Client: The target is a hemerythrin domain-containing protein from a Pseudonocardiaceae bacterium. Where does my nanobody sit on it?

Target sequence: MSTLREHDLITVLSEDHRAVEQAFEQLQDRQGSSTQRSTLARDVAAALRRHAEAEERHLYPLVRRELPDGAARADRELSEHAEAERVMADLAQVGSGDERFETLVAELVGLVRNHVQEEEHELFPRLVQAVPAGTLRELGTYARQVTDSDLTPSPGRRGPV

Starting nanobody: QVQLVESGGGLVQAGGSLRLSCAASGRTFYNSVMGWFRQAPGKEREFVAVVSLSSGSTDYAHSVKGRFTISRDNAKNTVYLQMNSLKPEDTAVYYCAVFHRLLAPTLLAYWGQGTQVTVSS

Predicted starting complex, target first:
């Protein structure tokens, strides 16, 4: 049918970040019902968890191996993932009619945007300089294969609002 | 911003065929999934078929396997749904959707306006 296109790890993860940002724009601009807002937040959290898993599986082990400060840097990134997870867990416990809902959304968005900015402006350029291009391309293939959830839409999933 | 334009719907006799097209414009779709959903009057929108724009892998609702084929033309940023052996229960508005591989196809997808398919007995 078609061939798998190769993208390096940095390109794959950066595109994930753009998709997350589009999801945040929808979450922050939604005026729908309490049920619709809660569902959207849950979908965003699921996307963030899948993305975090790809980073934990493929990015941070590379950081540990290849950068002089790699162990400390990878530990910091994992701590930021844990912080975002705590916020997502709190968000799941409140309905969108709860006053705390919008505060938790804003907190989650701020944490993730800061994390993304530090990765793209500091971490990724360092990896590009330290890691051979061929290695980054190989890891990009694995990251797409592991996180390729595009083939699993549930039968009977309901359409848009 | 992504924009989707569906075409190819219409009226057809049972047992006939139709081919739907969905052209996408806007930003790059490398790690995206495109596909088709449908909604009959009074019913919820349901999954029909998807294709990965990066890998080419496909999936289908059980009710259409063997009768419908989804395909893509990456040069045109277009996906097609070939619908054969059409039945009256296939009558619906068919919607094209695109979503990034991380995202759910419901609230986080971009959707077209839909194209009507009517299968008469």
């Amino acid at each position: 049918m078609s061939t798998l296109r190769e993208h390096d790890l940095i390109t794959v993860l950066s595109e994930d970040h753009r998709a997350v940002e589009q999801a945040f724009e929808q979450l922050q601009d939604r005026q729908g019902s309490s049920t619709q807002r809660s569902t959207l937040a849950r979908d965003v959290a699921a996307a963030l968890r899948r993305h975090a898993e790809a980073e934990e599986r493929h990015l941070y082990p590379l950081v540990r191996r290849e950068l002089p400060d790699g162990a400390a840097r990878a530990d910091r990134e994992l701590s930021e993932h844990a912080e975002a997870e705590r916020v997502m867990a709190d968000l799941a416990q409140v309905g969108s009619g709860d006053e705390r809902f919008e505060t938790l959304v804003a907190e989650l968005v701020g944490l993730v945007r800061n994390h993304v900015q530090e990765e793209e402006h500091e971490l990724f350029p360092r990896l590009v300089q330290a890691v051979p291009a061929g290695t980054l391309r190989e890891l990009g293939t694995y990251a797409r294969q592991v996180t390729d959830s595009d083939l699993t839409p549930s039968p009977g999933r309901r359409g848009p609002v | 911003q992504v924009q989707l334009v569906e075409s190819g719907g219409g009226l057809v006799q049972a047992g006939g065929s139709l081919r739907l097209s969905c052209a996408a414009s806007g930003r790059t779709f490398y790690n995206s999934v495109m596909g088709w959903f449908r909604q009959a009057p009074g019913k919820e929108r349901e999954f029909v078929a998807v294709v990965s724009l990066s890998s080419g892998s496909t999936d289908y609702a059980h009710s259409v396997k063997g009768r419908f084929t989804i395909s893509r033309d990456n040069a045109k940023n277009t996906v097609y749904l070939q619908m054969n052996s059409l039945k009256p229960e296939d009558t619906a508005v068919y919607y094209c959707a695109v979503f990034h591989r991380l995202l759910a196809p419901t609230l986080l997808a971009y959707w077209g306006q839909g194209t009507q398919v009517t299968v008469s007995s």

Consultant: Across several helices and a loop near the end of the chain. All structures and outcomes here are computed rather than measured, so real binding may differ. Numbering is sequential along each chain. In the binder's CDR3, R101 forms a salt bridge with target D16, and L107 and L108 cover target L40. CDR1 meets target H7, E15 and R144.

Client: What does P105F in CDR3 do?

Consultant: It gives a poorer predicted binder. Proline only grazes target P153, while phenylalanine rests against T152 and P153. However, the pose shifts, and binder N31 loses its backbone hydrogen bond to target E15, which may outweigh the gain. The start remains the running best.

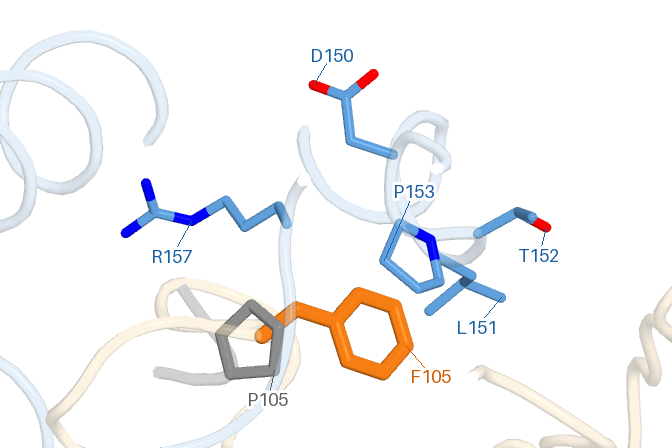
P105F near target T152 and P153, with the old side chain gray, the new one orange and target residues blue. Only one of the repeated predictions is pictured each time, with dashes for its possible hydrogen bonds; the discussion ignores those that don't recur across predictions.

Client: What about L102K with A104Y, both in CDR3?

Consultant: The mutant is a far poorer predicted binder. L102 lies against target D16, A47, R50 and H51, and A104 against D43. With lysine and tyrosine there, the nanobody cannot be placed reliably. The added charge or bulk may not fit against the helices.

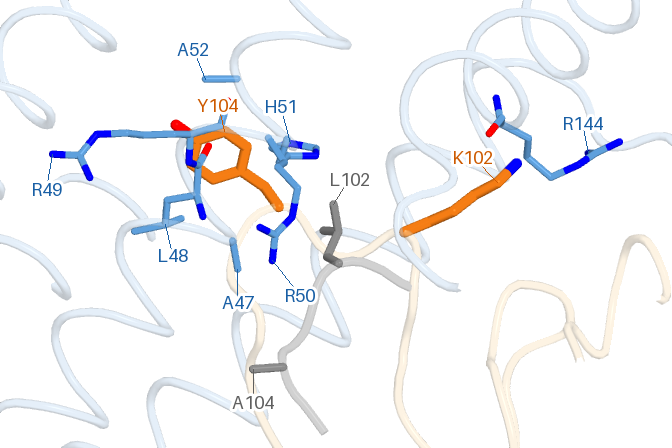
L102K and A104Y, laid onto the earlier pose, near target A47, R50 and H51.

Client: And S57R in CDR2 with P105N?

Consultant: That mutant is a far better predicted binder and becomes the running best. Where serine skims target L151, R57 lies against it and forms a salt bridge with D148. N105 trades proline's light touch on target P153 for contact with L40 and a hydrogen bond to D43. The pose shifts, and binder R101 also pairs with target D148. Both new side chains offer donors to acidic groups, which plausibly helps, though neither can be credited alone.

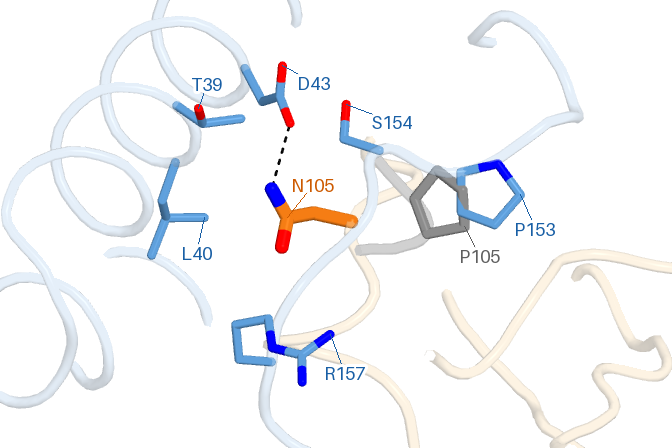
P105N near target T39, L40, D43 and P153.

Client: Building on that, how does R57M with L102I fare?

Consultant: It is a much poorer predicted binder, with no dependable pose. Methionine cannot keep the salt bridge to target D148, and isoleucine reshapes a side chain that sits against target D16, A47 and T147. Either change could be responsible.

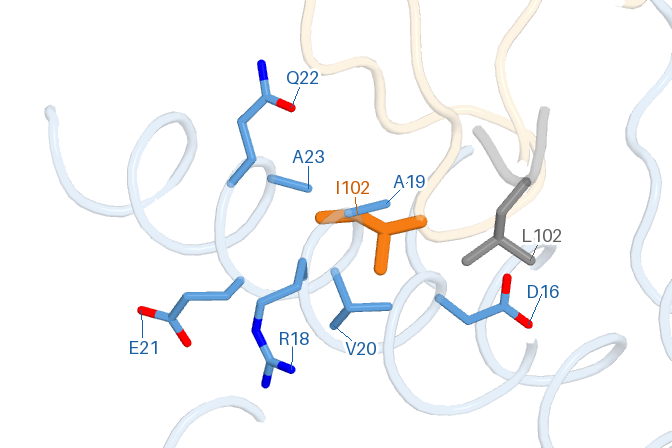
L102I, laid onto the earlier pose, near target D16, A19 and V20.

Client: What if S52V in CDR2 comes with L102Q?

Consultant: A far poorer predicted binder results. S52 only brushes target L151, whereas L102 is set among target D16, A47 and T147, so a polar glutamine there is a plausible cause. The mutant's placement is too uncertain to show new contacts, and valine may share the blame.

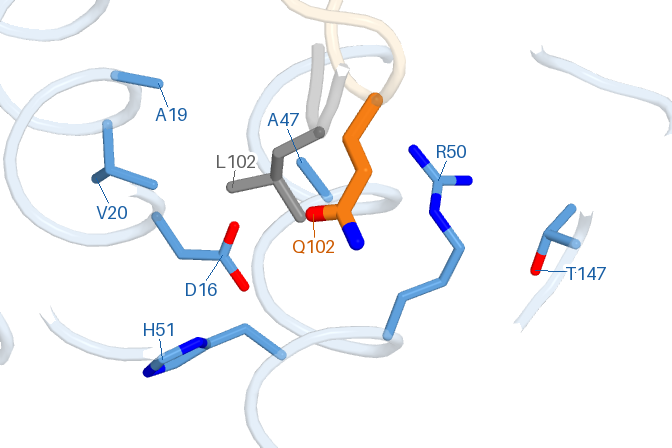
L102Q near target D16, A47, R50 and T147.

Client: How about L107Y alone, in CDR3?

Consultant: That makes a far poorer predicted binder. Leucine fits against target Q36, L40 and G156, between helix and loop. With tyrosine, no trustworthy arrangement emerges, suggesting that this space does not suit a large ring with a polar tip.

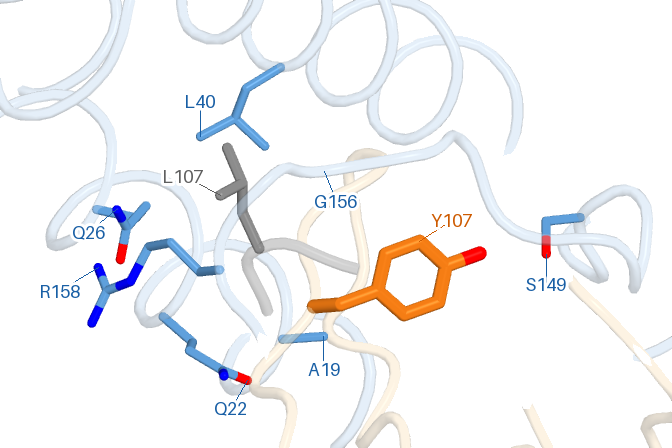
L107Y, laid onto the earlier pose, near target Q26, L40 and G156.

Client: What happens with S52G plus T106D in CDR3?

Consultant: The mutant is a poorer predicted binder. T106 rests on target P153 and P155 and hydrogen-bonds to the backbone of S154 and G156. Aspartate holds no lasting contact, perhaps because it lacks threonine's hydroxyl donor and methyl group. Glycine also gives up serine's faint contact with target L151. Binder S54 gains a hydrogen bond to target R144, apparently too little to compensate.

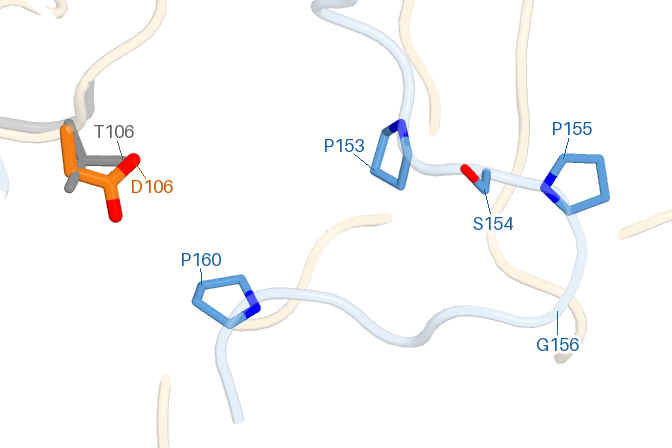
T106D near target P153, S154, P155 and G156.

Client: And T106S together with L107H?

Consultant: This is a much poorer predicted binder. Serine retains a hydroxyl, yet it loses threonine's hold on the target loop. Histidine leaves leucine's place at target Q36, L40 and G156 and merely skims D43. Elsewhere, binder R57 loses its salt bridge to target D148, and binder R27 comes close to the like-charged target R18. The two changes cannot be judged separately.

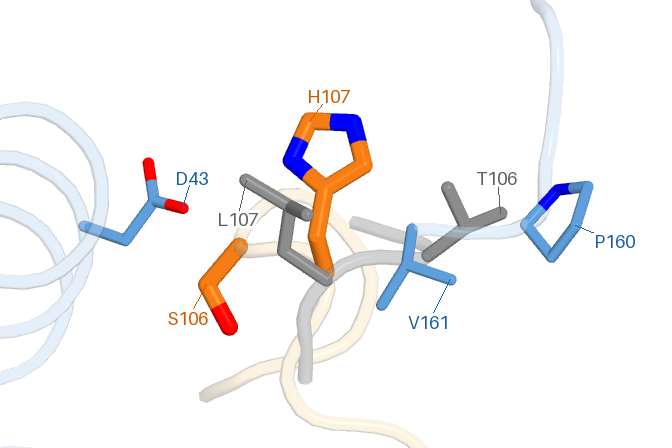
L107H and T106S, with the old binder laid onto the new pose, near target D43, P160 and V161.

Client: What does Y30F in CDR1 do alongside L107I?

Consultant: The pair yields a far poorer predicted binder, whose position on the target is unresolved. Y30 lies against target H7 and R144 and hydrogen-bonds to R144. Phenylalanine lacks its hydroxyl, while isoleucine moves the branch of the side chain that meets target L40. Either small difference might matter.

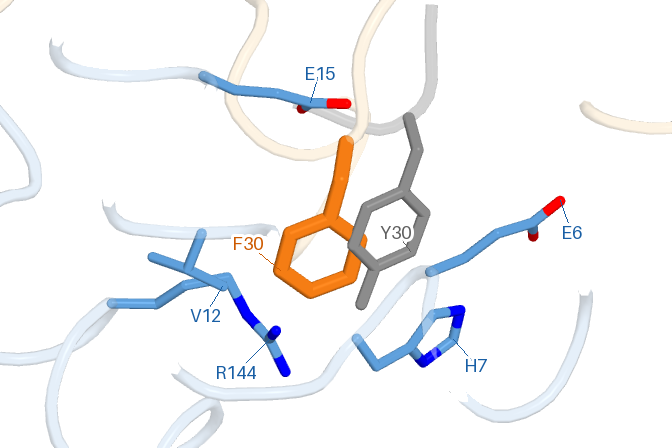
Y30F, laid onto the earlier pose, near target H7, E15 and R144.

Client: What about F99I in CDR3?

Consultant: On its own, it makes a far poorer predicted binder. F99 rests against target P153, and aromatic faces generally pair well with proline rings. The isoleucine mutant has no reliable pose, so the ring may be needed for that contact or to support the shape of CDR3.

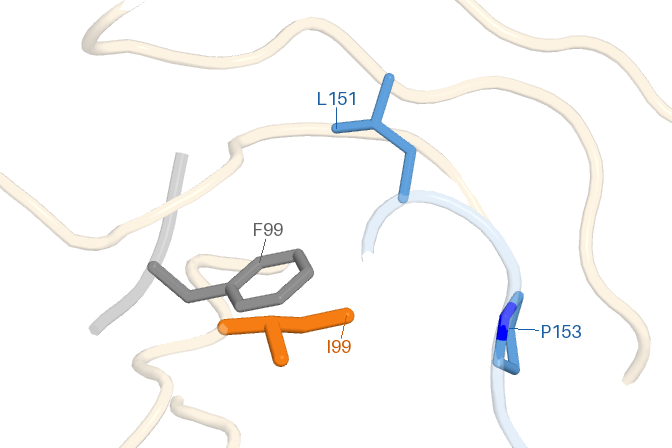
F99I near target L151 and P153.

Client: How does N105D turn out?

Consultant: As a much poorer predicted binder. Asparagine contacts target L40 and hydrogen-bonds to D43, whereas aspartate only grazes D43 and R50. The two are nearly the same size, so the likely trouble is swapping a donor for a negative charge beside an acid. The pose shifts, and binder R101 loses its backbone hydrogen bonds to target S149.

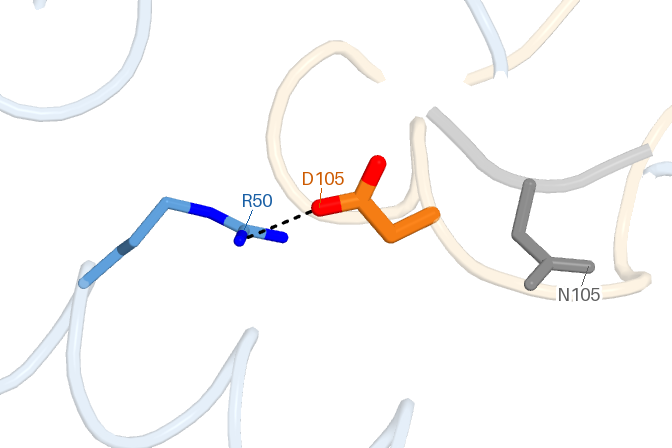
N105D, with the old binder laid onto the new pose, near target R50.

Client: And D59Y in CDR2 with N105Q?

Consultant: That combination is a far poorer predicted binder. Tyrosine exchanges D59's hydrogen bond to target T152 for contact with L151. Glutamine keeps an amide but makes only glancing contact with target D43 and S154, so its extra length may misplace the donor. The pose moves, and binder R101 again lets go of target S149. Either change could drive this.

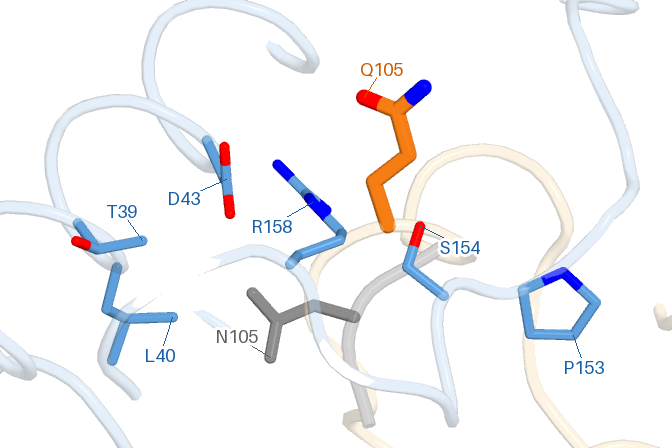
N105Q near target L40, D43 and S154.

Client: What does L102I do by itself?

Consultant: It produces a far poorer predicted binder. Leucine contacts target D16, A47 and T147, and its backbone hydrogen-bonds to R50, but the isoleucine mutant finds no convincing placement. Being hydrophobic and the same size is evidently not enough, and branching next to the backbone may spoil the fit. This change could also account for the earlier result with R57M, leaving methionine's own effect unknown.

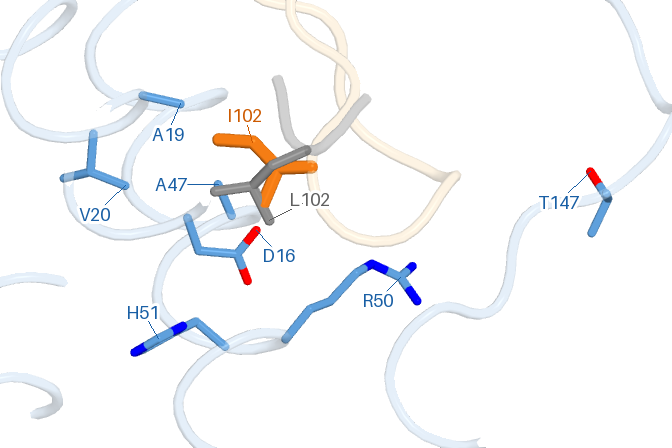
L102I near target D16, A47, R50 and T147.

Client: How about Y30H with L103F in CDR3?

Consultant: Together they give a much poorer predicted binder. Histidine keeps target H7 and gains E15 but loses R144. Phenylalanine keeps leucine's contacts with target V44 and A47, drops D43 and reaches A19 and A23. Meanwhile, binder R57 loses its salt bridge to target D148, and binder F99 and A104 come off target P153. The new helix contacts seem to come at the loop's expense.

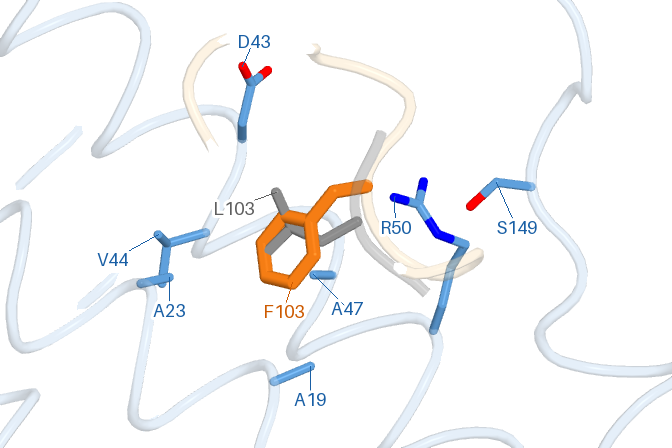
L103F near target A19, A23, V44 and A47.

Client: What if N31R in CDR1 accompanies L107Y?

Consultant: The result is a far poorer predicted binder. Arginine replaces asparagine's hydrogen bond to target E15 with a salt bridge to D16. Tyrosine leaves target Q36, L40 and G156 and hardly reaches R158 and G159. In the shifted pose, binder R57 loses both target D148 and L151. Since L107Y is harmful alone, N31R cannot be judged, except that it does not rescue it.

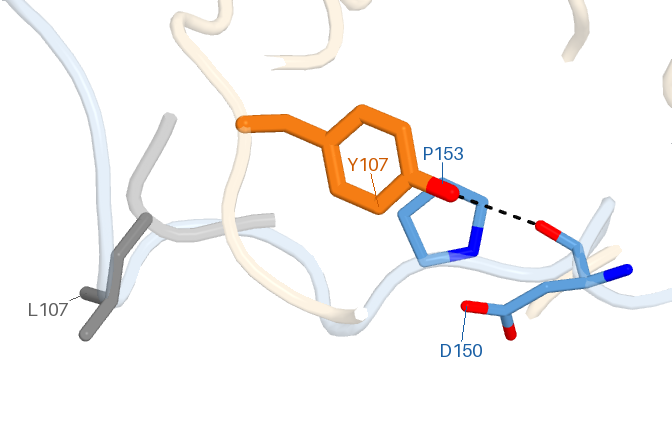
L107Y, with the old binder laid onto the new pose, near target D150 and P153.

Client: And Y110F in CDR3?

Consultant: It is a better predicted binder and becomes the running best. Tyrosine and phenylalanine both just brush target Q22, so the contacts at this position do not explain why removing the hydroxyl helps.

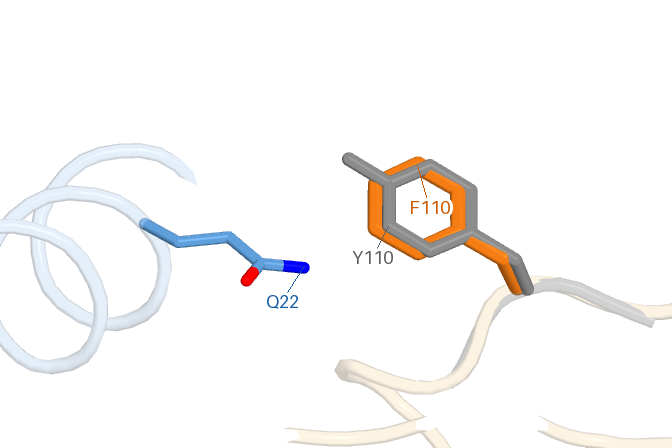
Y110F near target Q22.

Client: Which design is best overall?

Consultant: The one carrying S57R, P105N and Y110F. It is a far better predicted binder than the start, and its interface is modelled with confidence.

Final nanobody: QVQLVESGGGLVQAGGSLRLSCAASGRTFYNSVMGWFRQAPGKEREFVAVVSLSSGRTDYAHSVKGRFTISRDNAKNTVYLQMNSLKPEDTAVYYCAVFHRLLANTLLAFWGQGTQVTVSS

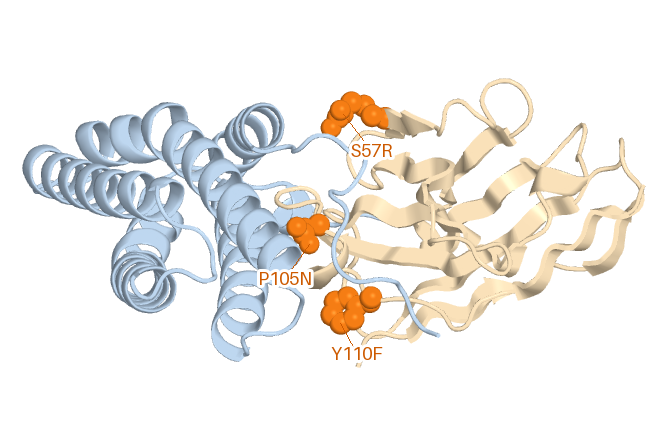
The whole final complex, with the target pale blue, the binder pale orange and the side chains of binder R57, N105 and F110 as orange spheres.

Client: So what does this target want from a binder?

Consultant: The predictions favor positive charges and hydrogen-bond donors facing its acidic residues. Binder R101 pairs with target D16 and D148, binder R57 with target D148, binder N105 with target D43, and binder N31 with target E15.

They also favor closely fitting CDR3 leucines on the helices, with binder L102 and L103 around target A47, and binder L107 and L108 on target L40. The target's loop is held by binder F37, F47 and F99 around target P153, and by binder T106 bonding to the loop's backbone. At binder position 110, phenylalanine is preferred to tyrosine.

The clearest things to avoid come from single changes to the binder: isoleucine at 99 or 102, aspartate at 105 and tyrosine at 107. Phenylalanine at 105 also sets the starting design back. A new contact is no guarantee of better predicted binding, particularly when established hydrogen bonds and salt bridges are lost along with it.